# A nanobody against a FeoA-like protein

The starting design was a 123-residue nanobody set against strands and helices of a ferrous iron transporter FeoA-like domain-containing protein from Gammaproteobacteria.

Target sequence: MRLAQCQNGQIAQITHLDGDVNMKMRLVNLGFHTNSVVELIMSRGNNLVVTVDGSRFALDKDIAELISVERLA

Starting design: EVQLLESGGGEVQPGGSLRLSCAASGFTFSKSPMSWYRQAPGKQREWVSTILSNGFTMYAESVKGRFTISRDNAKNTLYLQMSSLRAEDTAVYYCAKMRKRGGILDLDSPEYWGQGTLVTVKP

In silico complex, binder last:
């Protein structure tokens, strides 16, 4: 599933990143890499607030669509 | 050069209201995400609220429902309307210019800070 499809409070693990090389490298440098654990804090309109490795980010929905995740129960 | 000048701080009774302003210059205000942070004495500076260039707003849980962030792009001014104020809201409030790169905004790392304006909530 995509990160953009998670519900508020969902904890998930990154399985795959899409997008061009520059975008993938930026995401990895911020802590969004394969096996990283992310929490979706909230999704409103075209924006998501997430945490990864203790850091908070606001992502455009287009960016969240590049991130594939697997739910962690 | 980027300049952020906060105003509107002062003393207020519990349950009262106050509106903070931040006059911005030196950048394209309408294109920039803006935030408020606050620092109580002896505490770390904490995120309060962010407004994106498209008007989307986000709030820390501690202020949700009581504070309203807004912007006036014609006046290059950021606002924070505070209501139902409590003693724990006493802090220096800082205006911050955020950087959003490639659809990603780091909420823990503002680009520029203002000088701050003191808000004191006293019984």
């Amino acid at each position: 599933m995509r990160l953009a499809q998670c519900q508020n409070g969902q904890i998930a693990q990154i399985t795959h990143l899409d997008g061009d090389v520059n975008m993938k490298m930026r995401l990895v440098n911020l802590g969004f890499h394969t096996n990283s654990v992310v929490e979706l804090i909230m999704s409103r309109g075209n924006n998501l607030v997430v945490t990864v490795d203790g850091s908070r980010f606001a992502l455009d929905k287009d960016i969240a669509e590049l991130i594939s995740v697997e739910r962690l129960a | 050069e980027v300049q952020l000048l906060e105003s509107g701080g002062g003393e207020v009774q519990p349950g009262g209201s106050l509106r903070l302003s931040c006059a911005a210059s030196g950048f394209t205000f309408s294109k920039s995400p803006m935030s408020w942070y606050r620092q109580a004495p002896g505490k770390q500076r904490e995120w309060v609220s962010t407004i994106l260039s498209n008007g989307f707003t986000m709030y820390a849980e501690s202020v949700k429902g009581r504070f309203t962030i807004s912007r006036d792009n014609a006046k290059n001014t950021l606002y924070l309307q505070m209501s139902s104020l409590r003693a724990e809201d006493t802090a220096v409030y800082y205006c911050a210019k955020m950087r959003k790169r490639g659809g990603i905004l780091d909420l823990d790392s503002p680009e520029y800070w203002g000088q701050g304006t003191l808000v004191t909530v006293k019984p």

The binder's CDR3 loop ran alongside a target strand, forming backbone hydrogen bonds with its Arg56, Ala58 and Asp60, and reached the helical residues Arg26, Leu30 and Ile63. CDR2 lay over target Arg44, Asn47 and Val49, while the binder's framework Trp47 rested on target Arg56. Numbering is sequential along each chain, without an antibody scheme.

Every structure and binding effect described here was predicted by computation, not measured.

## 1. G103M

Binder Gly103 shared a backbone hydrogen bond with target Asp60. With G103M, the nanobody was expected to bind far less tightly. No reliable complex emerged, possibly because a side chain crowded the closely paired backbones.

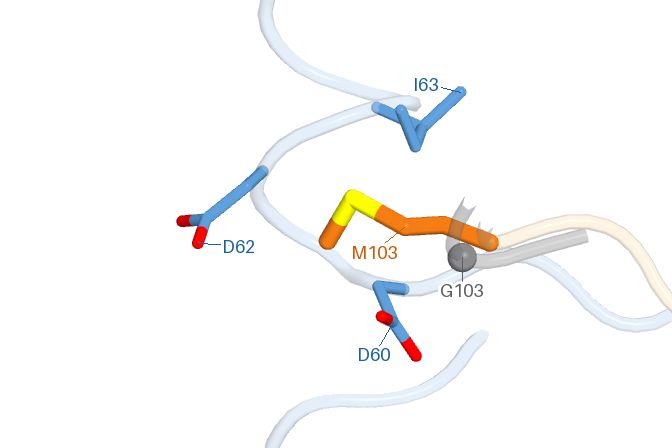
G103M near target Asp60, Asp62 and Ile63, with the old side chain gray, the new one orange and target residues blue. These views use one predicted model apiece and draw its polar contacts as dashes; a bond that most other predictions lack is treated as absent in the text.

## 2. I104W

Binder Ile104 nestled among target Arg26, Leu30, Leu59 and Ile63. The I104W variant had far lower predicted affinity than the starting design. Its placement was uncertain, but tryptophan was probably too bulky for this largely hydrophobic site.

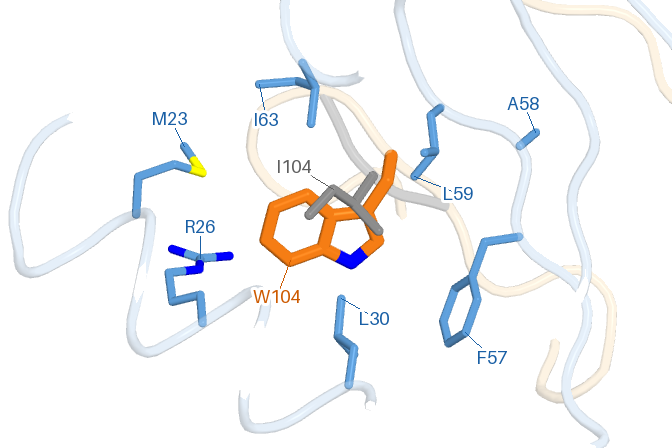
I104W with target Met23, Arg26, Leu30, Phe57, Leu59 and Ile63.

## 3. K100I/D106Y

Binder Lys100 formed a salt bridge with target Asp60, and binder Asp106 lay against target Phe57. Modelled binding fell steeply after K100I/D106Y, with no dependable arrangement of the chains. Isoleucine cannot form the salt bridge and tyrosine adds bulk, so either mutation could have been responsible.

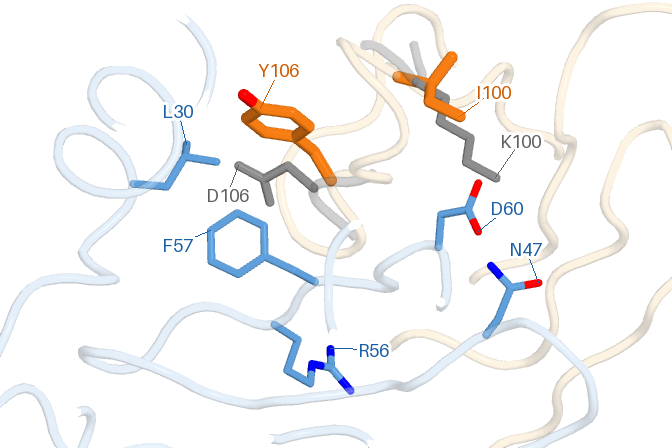
K100I/D106Y with target Leu30, Asn47, Arg56, Phe57 and Asp60.

## 4. G103Y

This mutation put an aromatic ring on binder Gly103, the backbone partner of target Asp60. G103Y was predicted to make the nanobody a much poorer binder. Its contacts could not be assigned, though a lack of room for the ring was plausible.

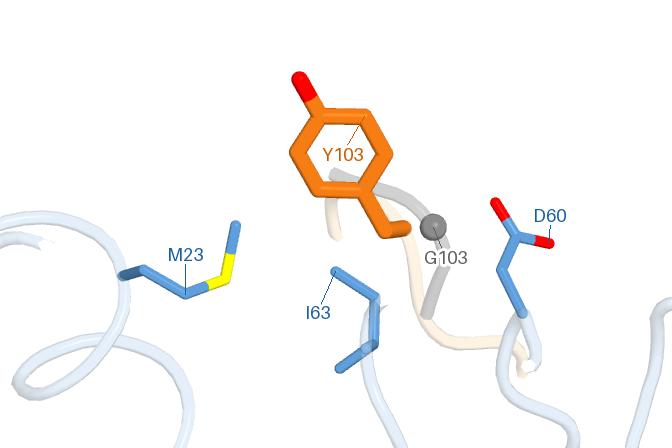
G103Y with target Met23, Asp60 and Ile63.

## 5. I104L/D108Q

Binder Ile104 occupied the site around target Leu30 and Leu59, while binder Asp108 held target Arg56 through a salt bridge and a hydrogen bond to its backbone. I104L/D108Q amounted to a large predicted setback and gave no trustworthy structure. Leucine's different branching, glutamine's lack of charge, or both may have mattered.

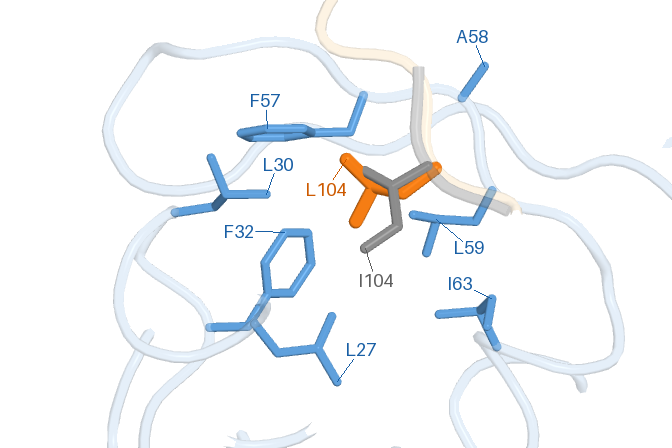
I104L with target Leu27, Leu30, Phe32, Phe57, Leu59 and Ile63.

## 6. G103F

Phenylalanine replaced binder Gly103 opposite target Asp60. Relative to the starting design, G103F greatly weakened the computed association, leaving the binder's position unresolved. The resemblance to G103Y suggested that tyrosine's hydroxyl had not been the main obstacle.

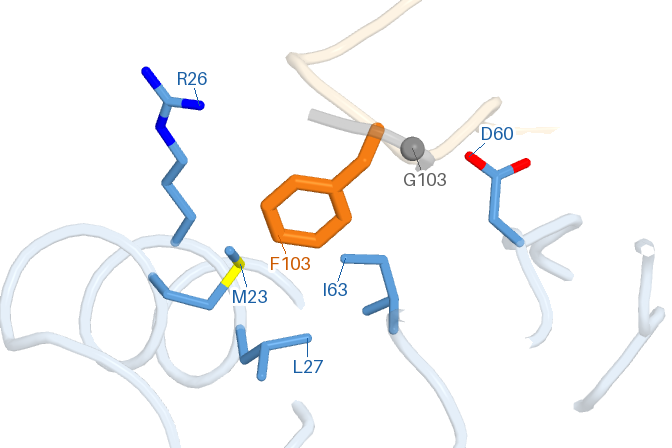
G103F with target Met23, Arg26, Leu27, Asp60 and Ile63.

## 7. G103K

Lysine brought a positive charge to binder position 103, where glycine bonded to the backbone of target Asp60. With G103K, binding was expected to be far weaker, and no credible complex was obtained. Any attraction to nearby acidic residues apparently could not make up for losing glycine's small size or backbone freedom.

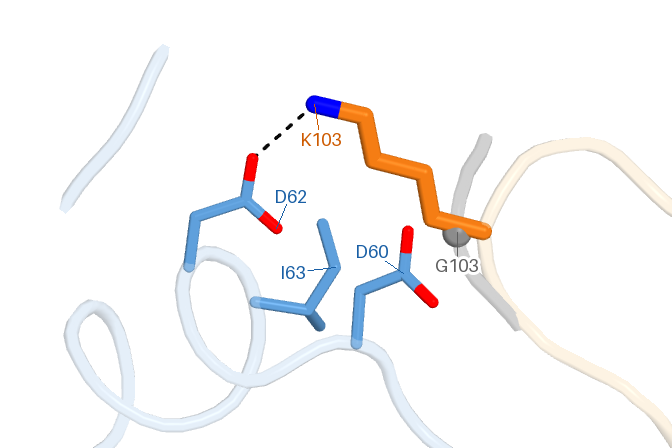
G103K with target Asp60, Asp62 and Ile63.

## 8. L105V

Binder Leu105 leaned on target Ala58 and shared a backbone hydrogen bond with it. The L105V variant had higher predicted affinity and became the best design so far.

Valine kept the hydrogen bond but gave up the packing, while binder Ile104 gained contact with target Phe57. Beta-branched residues favor extended backbones, so valine may have steadied the pairing with the target strand.

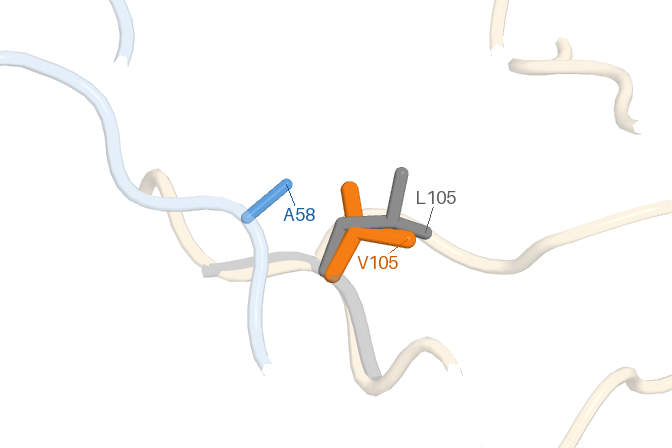
L105V with target Ala58.

## 9. Y59I/G102M

Binder Tyr59 only grazed target Met42, and binder Gly102 made faint contact with target Met23, Arg26 and Ile63. Modelled binding rose after Y59I/G102M, and both mutations were carried forward with L105V.

Ile59 remained peripheral, whereas Met102 settled against target Asn22, Met23 and Arg26, and binder Arg101 gained packing against that same arginine. Fuller coverage of the helix was a plausible cause, although this variant alone could not separate the mutations.

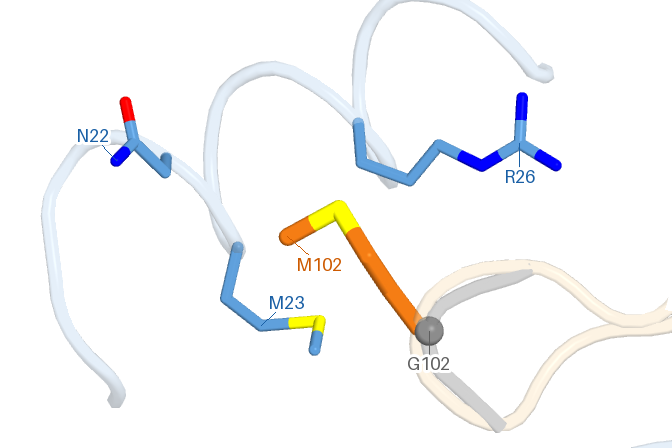
G102M with target Asn22, Met23 and Arg26.

## 10. M102G

Binder Met102, lying on target Asn22, Met23 and Arg26, reverted to glycine while Ile59 stayed. M102G made the nanobody a poorer predicted binder. Only glancing contacts remained at this position, and binder Arg101 lost its packing against target Arg26. This isolated a contribution from methionine, whose flexible, nonpolar side chain probably fitted the helix surface.

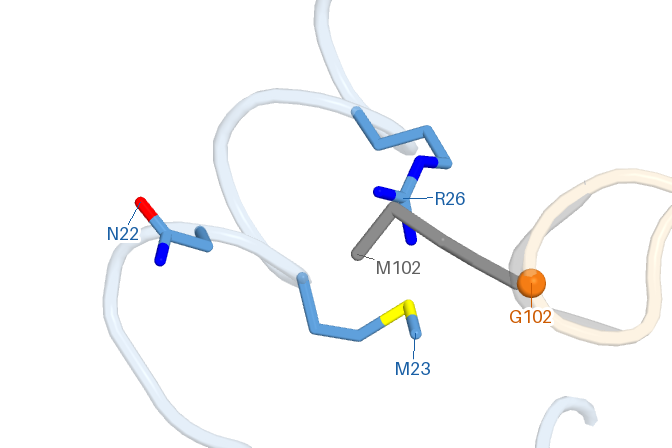
M102G with target Asn22, Met23 and Arg26.

## 11. K100H

Binder Lys100 paired its charge with target Asp60. K100H was a predicted setback against the best design so far. A hydrogen bond replaced the salt bridge, and binder Arg101 gained a backbone hydrogen bond to target Arg26. Histidine, shorter and mostly uncharged at neutral pH, was probably a weaker partner for the carboxylate.

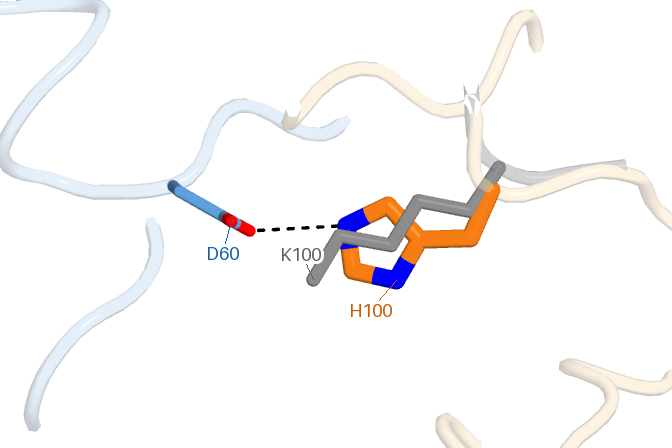
K100H with target Asp60.

## 12. L107P

Binder Leu107 shared a backbone hydrogen bond with target Arg56 and packed against Arg56, Phe57 and Ala58 of that strand. Relative to the best design so far, L107P sharply weakened the computed association.

Proline touched only target Arg56 and lost the hydrogen bond, and binder Asp108 lost its own bond to that residue's backbone. Lacking an amide hydrogen and constrained by its ring, proline probably disrupted the strand pairing. In CDR2, Met58 left target Met42, and new contacts from Asn54 and Phe56 did not compensate.

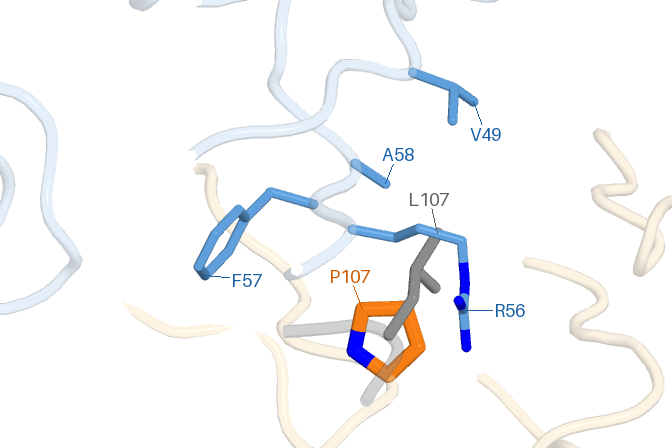
L107P with target Val49, Arg56, Phe57 and Ala58.

## 13. L52D

Binder Leu52 rested against target Asn47. With L52D, the nanobody was expected to bind about as tightly, and the mutation was not kept. Aspartate formed a hydrogen bond to Asn47, binder Phe56 lost contact with that residue, and binder Leu107 reached target Val49. These gains and losses may have cancelled.

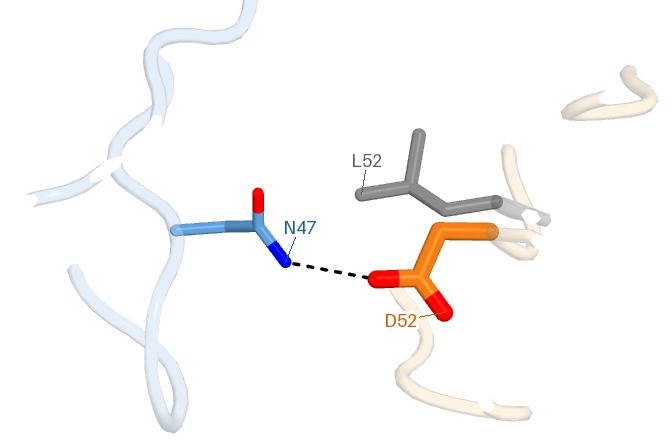
L52D with target Asn47.

## 14. G103I

Binder Gly103 still paired with the backbone of target Asp60. The G103I variant had far lower predicted affinity than the best design so far and could not be placed reliably. Branched, flexible, aromatic and charged replacements had now fared alike, suggesting a need for glycine's compactness or its backbone angles.

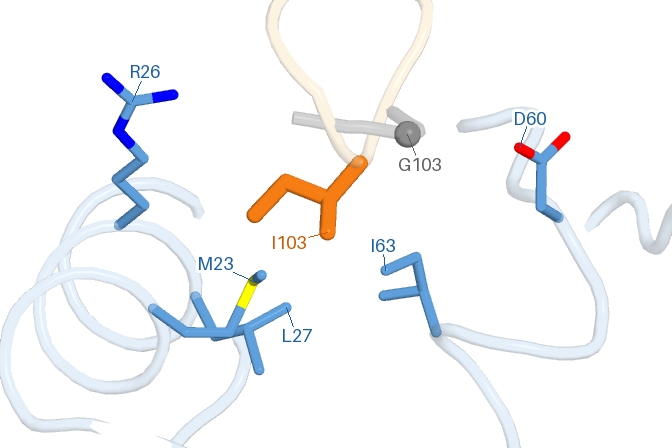
G103I with target Met23, Arg26, Leu27, Asp60 and Ile63.

## 15. D106N

Binder Asp106 touched target Phe57. Modelled binding moved little in either direction after D106N, so aspartate stayed. The similarly shaped asparagine made the same contact, implying that the negative charge mattered little here.

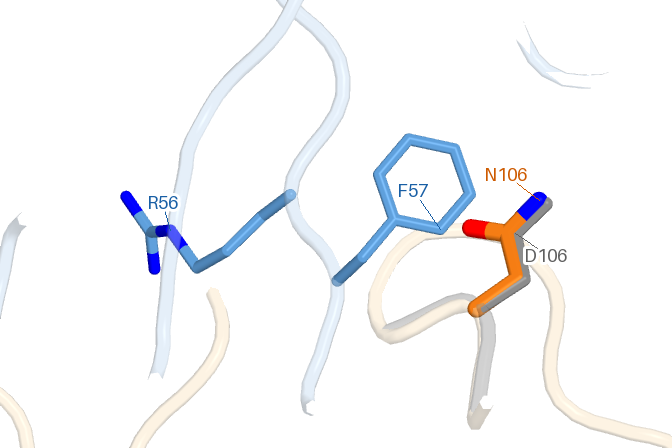
D106N with target Arg56 and Phe57.

## 16. I59V

Binder Ile59 merely brushed target Met42. I59V left the nanobody's predicted binding essentially unchanged, and isoleucine was retained. Valine made no lasting target contact, consistent with a minor role at the edge of the interface.

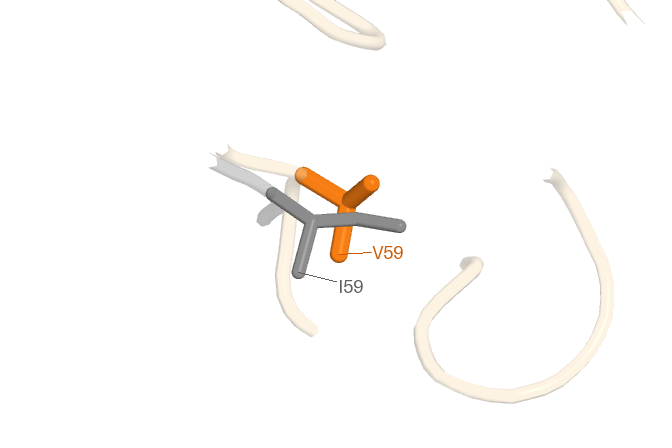
I59V, with no target residue close enough to be drawn.

## 17. M58A

Binder Met58 lay across target Met42, Val49 and Ala58. M58A was a large predicted improvement and was kept.

The new alanine scarcely reached target Met42 and Val49, but binder Phe56 now packed against both, and binder Asn54 formed a hydrogen bond to target Asn47. Removing methionine's bulk may have let CDR2 seat more closely. The same gains had accompanied L107P, so their value probably depended on intact CDR3 pairing.

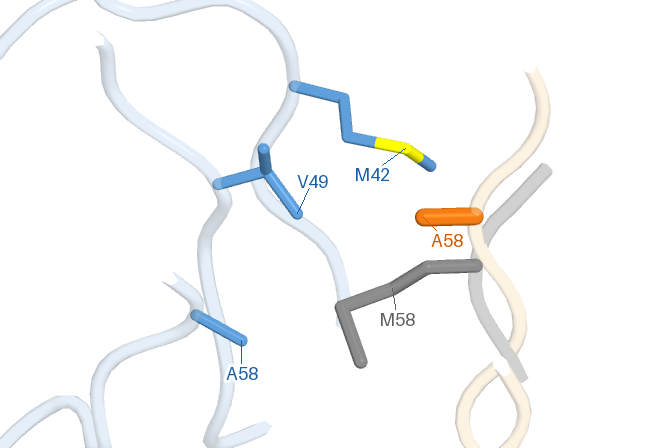
M58A with target Met42, Val49 and Ala58.

## The final design and what the target favors

The best design overall carried M58A/Y59I/G102M/L105V. It ranked far above the start in predicted binding, and its interface was modelled with confidence.

Final sequence: EVQLLESGGGEVQPGGSLRLSCAASGFTFSKSPMSWYRQAPGKQREWVSTILSNGFTAIAESVKGRFTISRDNAKNTLYLQMSSLRAEDTAVYYCAKMRKRMGIVDLDSPEYWGQGTLVTVKP

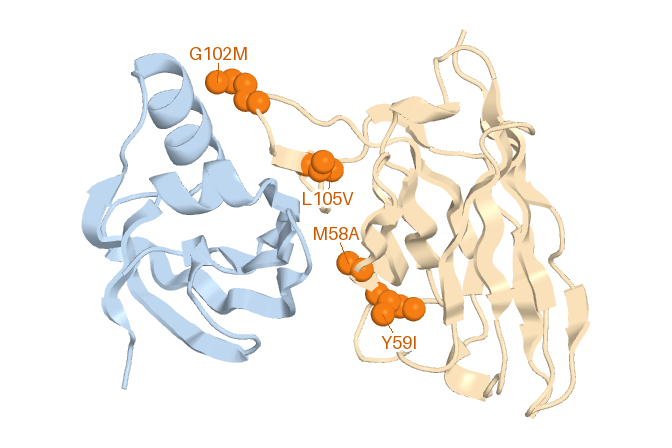
The final complex, with the target pale blue, the binder pale orange and side chains that differ from the start as orange spheres.

The predictions favored a CDR3 paired with the target strand, with binder Gly103, Val105 and Leu107 bonded to the backbones of target Asp60, Ala58 and Arg56. Valine suited position 105 better than leucine, and methionine suited 102, against the helix, better than glycine. The preferred binder kept Ile104 in the hydrophobic site, positive Lys100 opposite target Asp60 and negative Asp108 opposite target Arg56, although Asp108 was never varied alone. In CDR2, a small residue at 58 was favored, with aromatic Phe56 covering target Met42 and Val49.

Binder positions 52, 59 and 106 tolerated the single mutations tried. The predictions argued against sizeable side chains at 103, tryptophan at 104, proline at 107 and giving up the salt bridge at 100.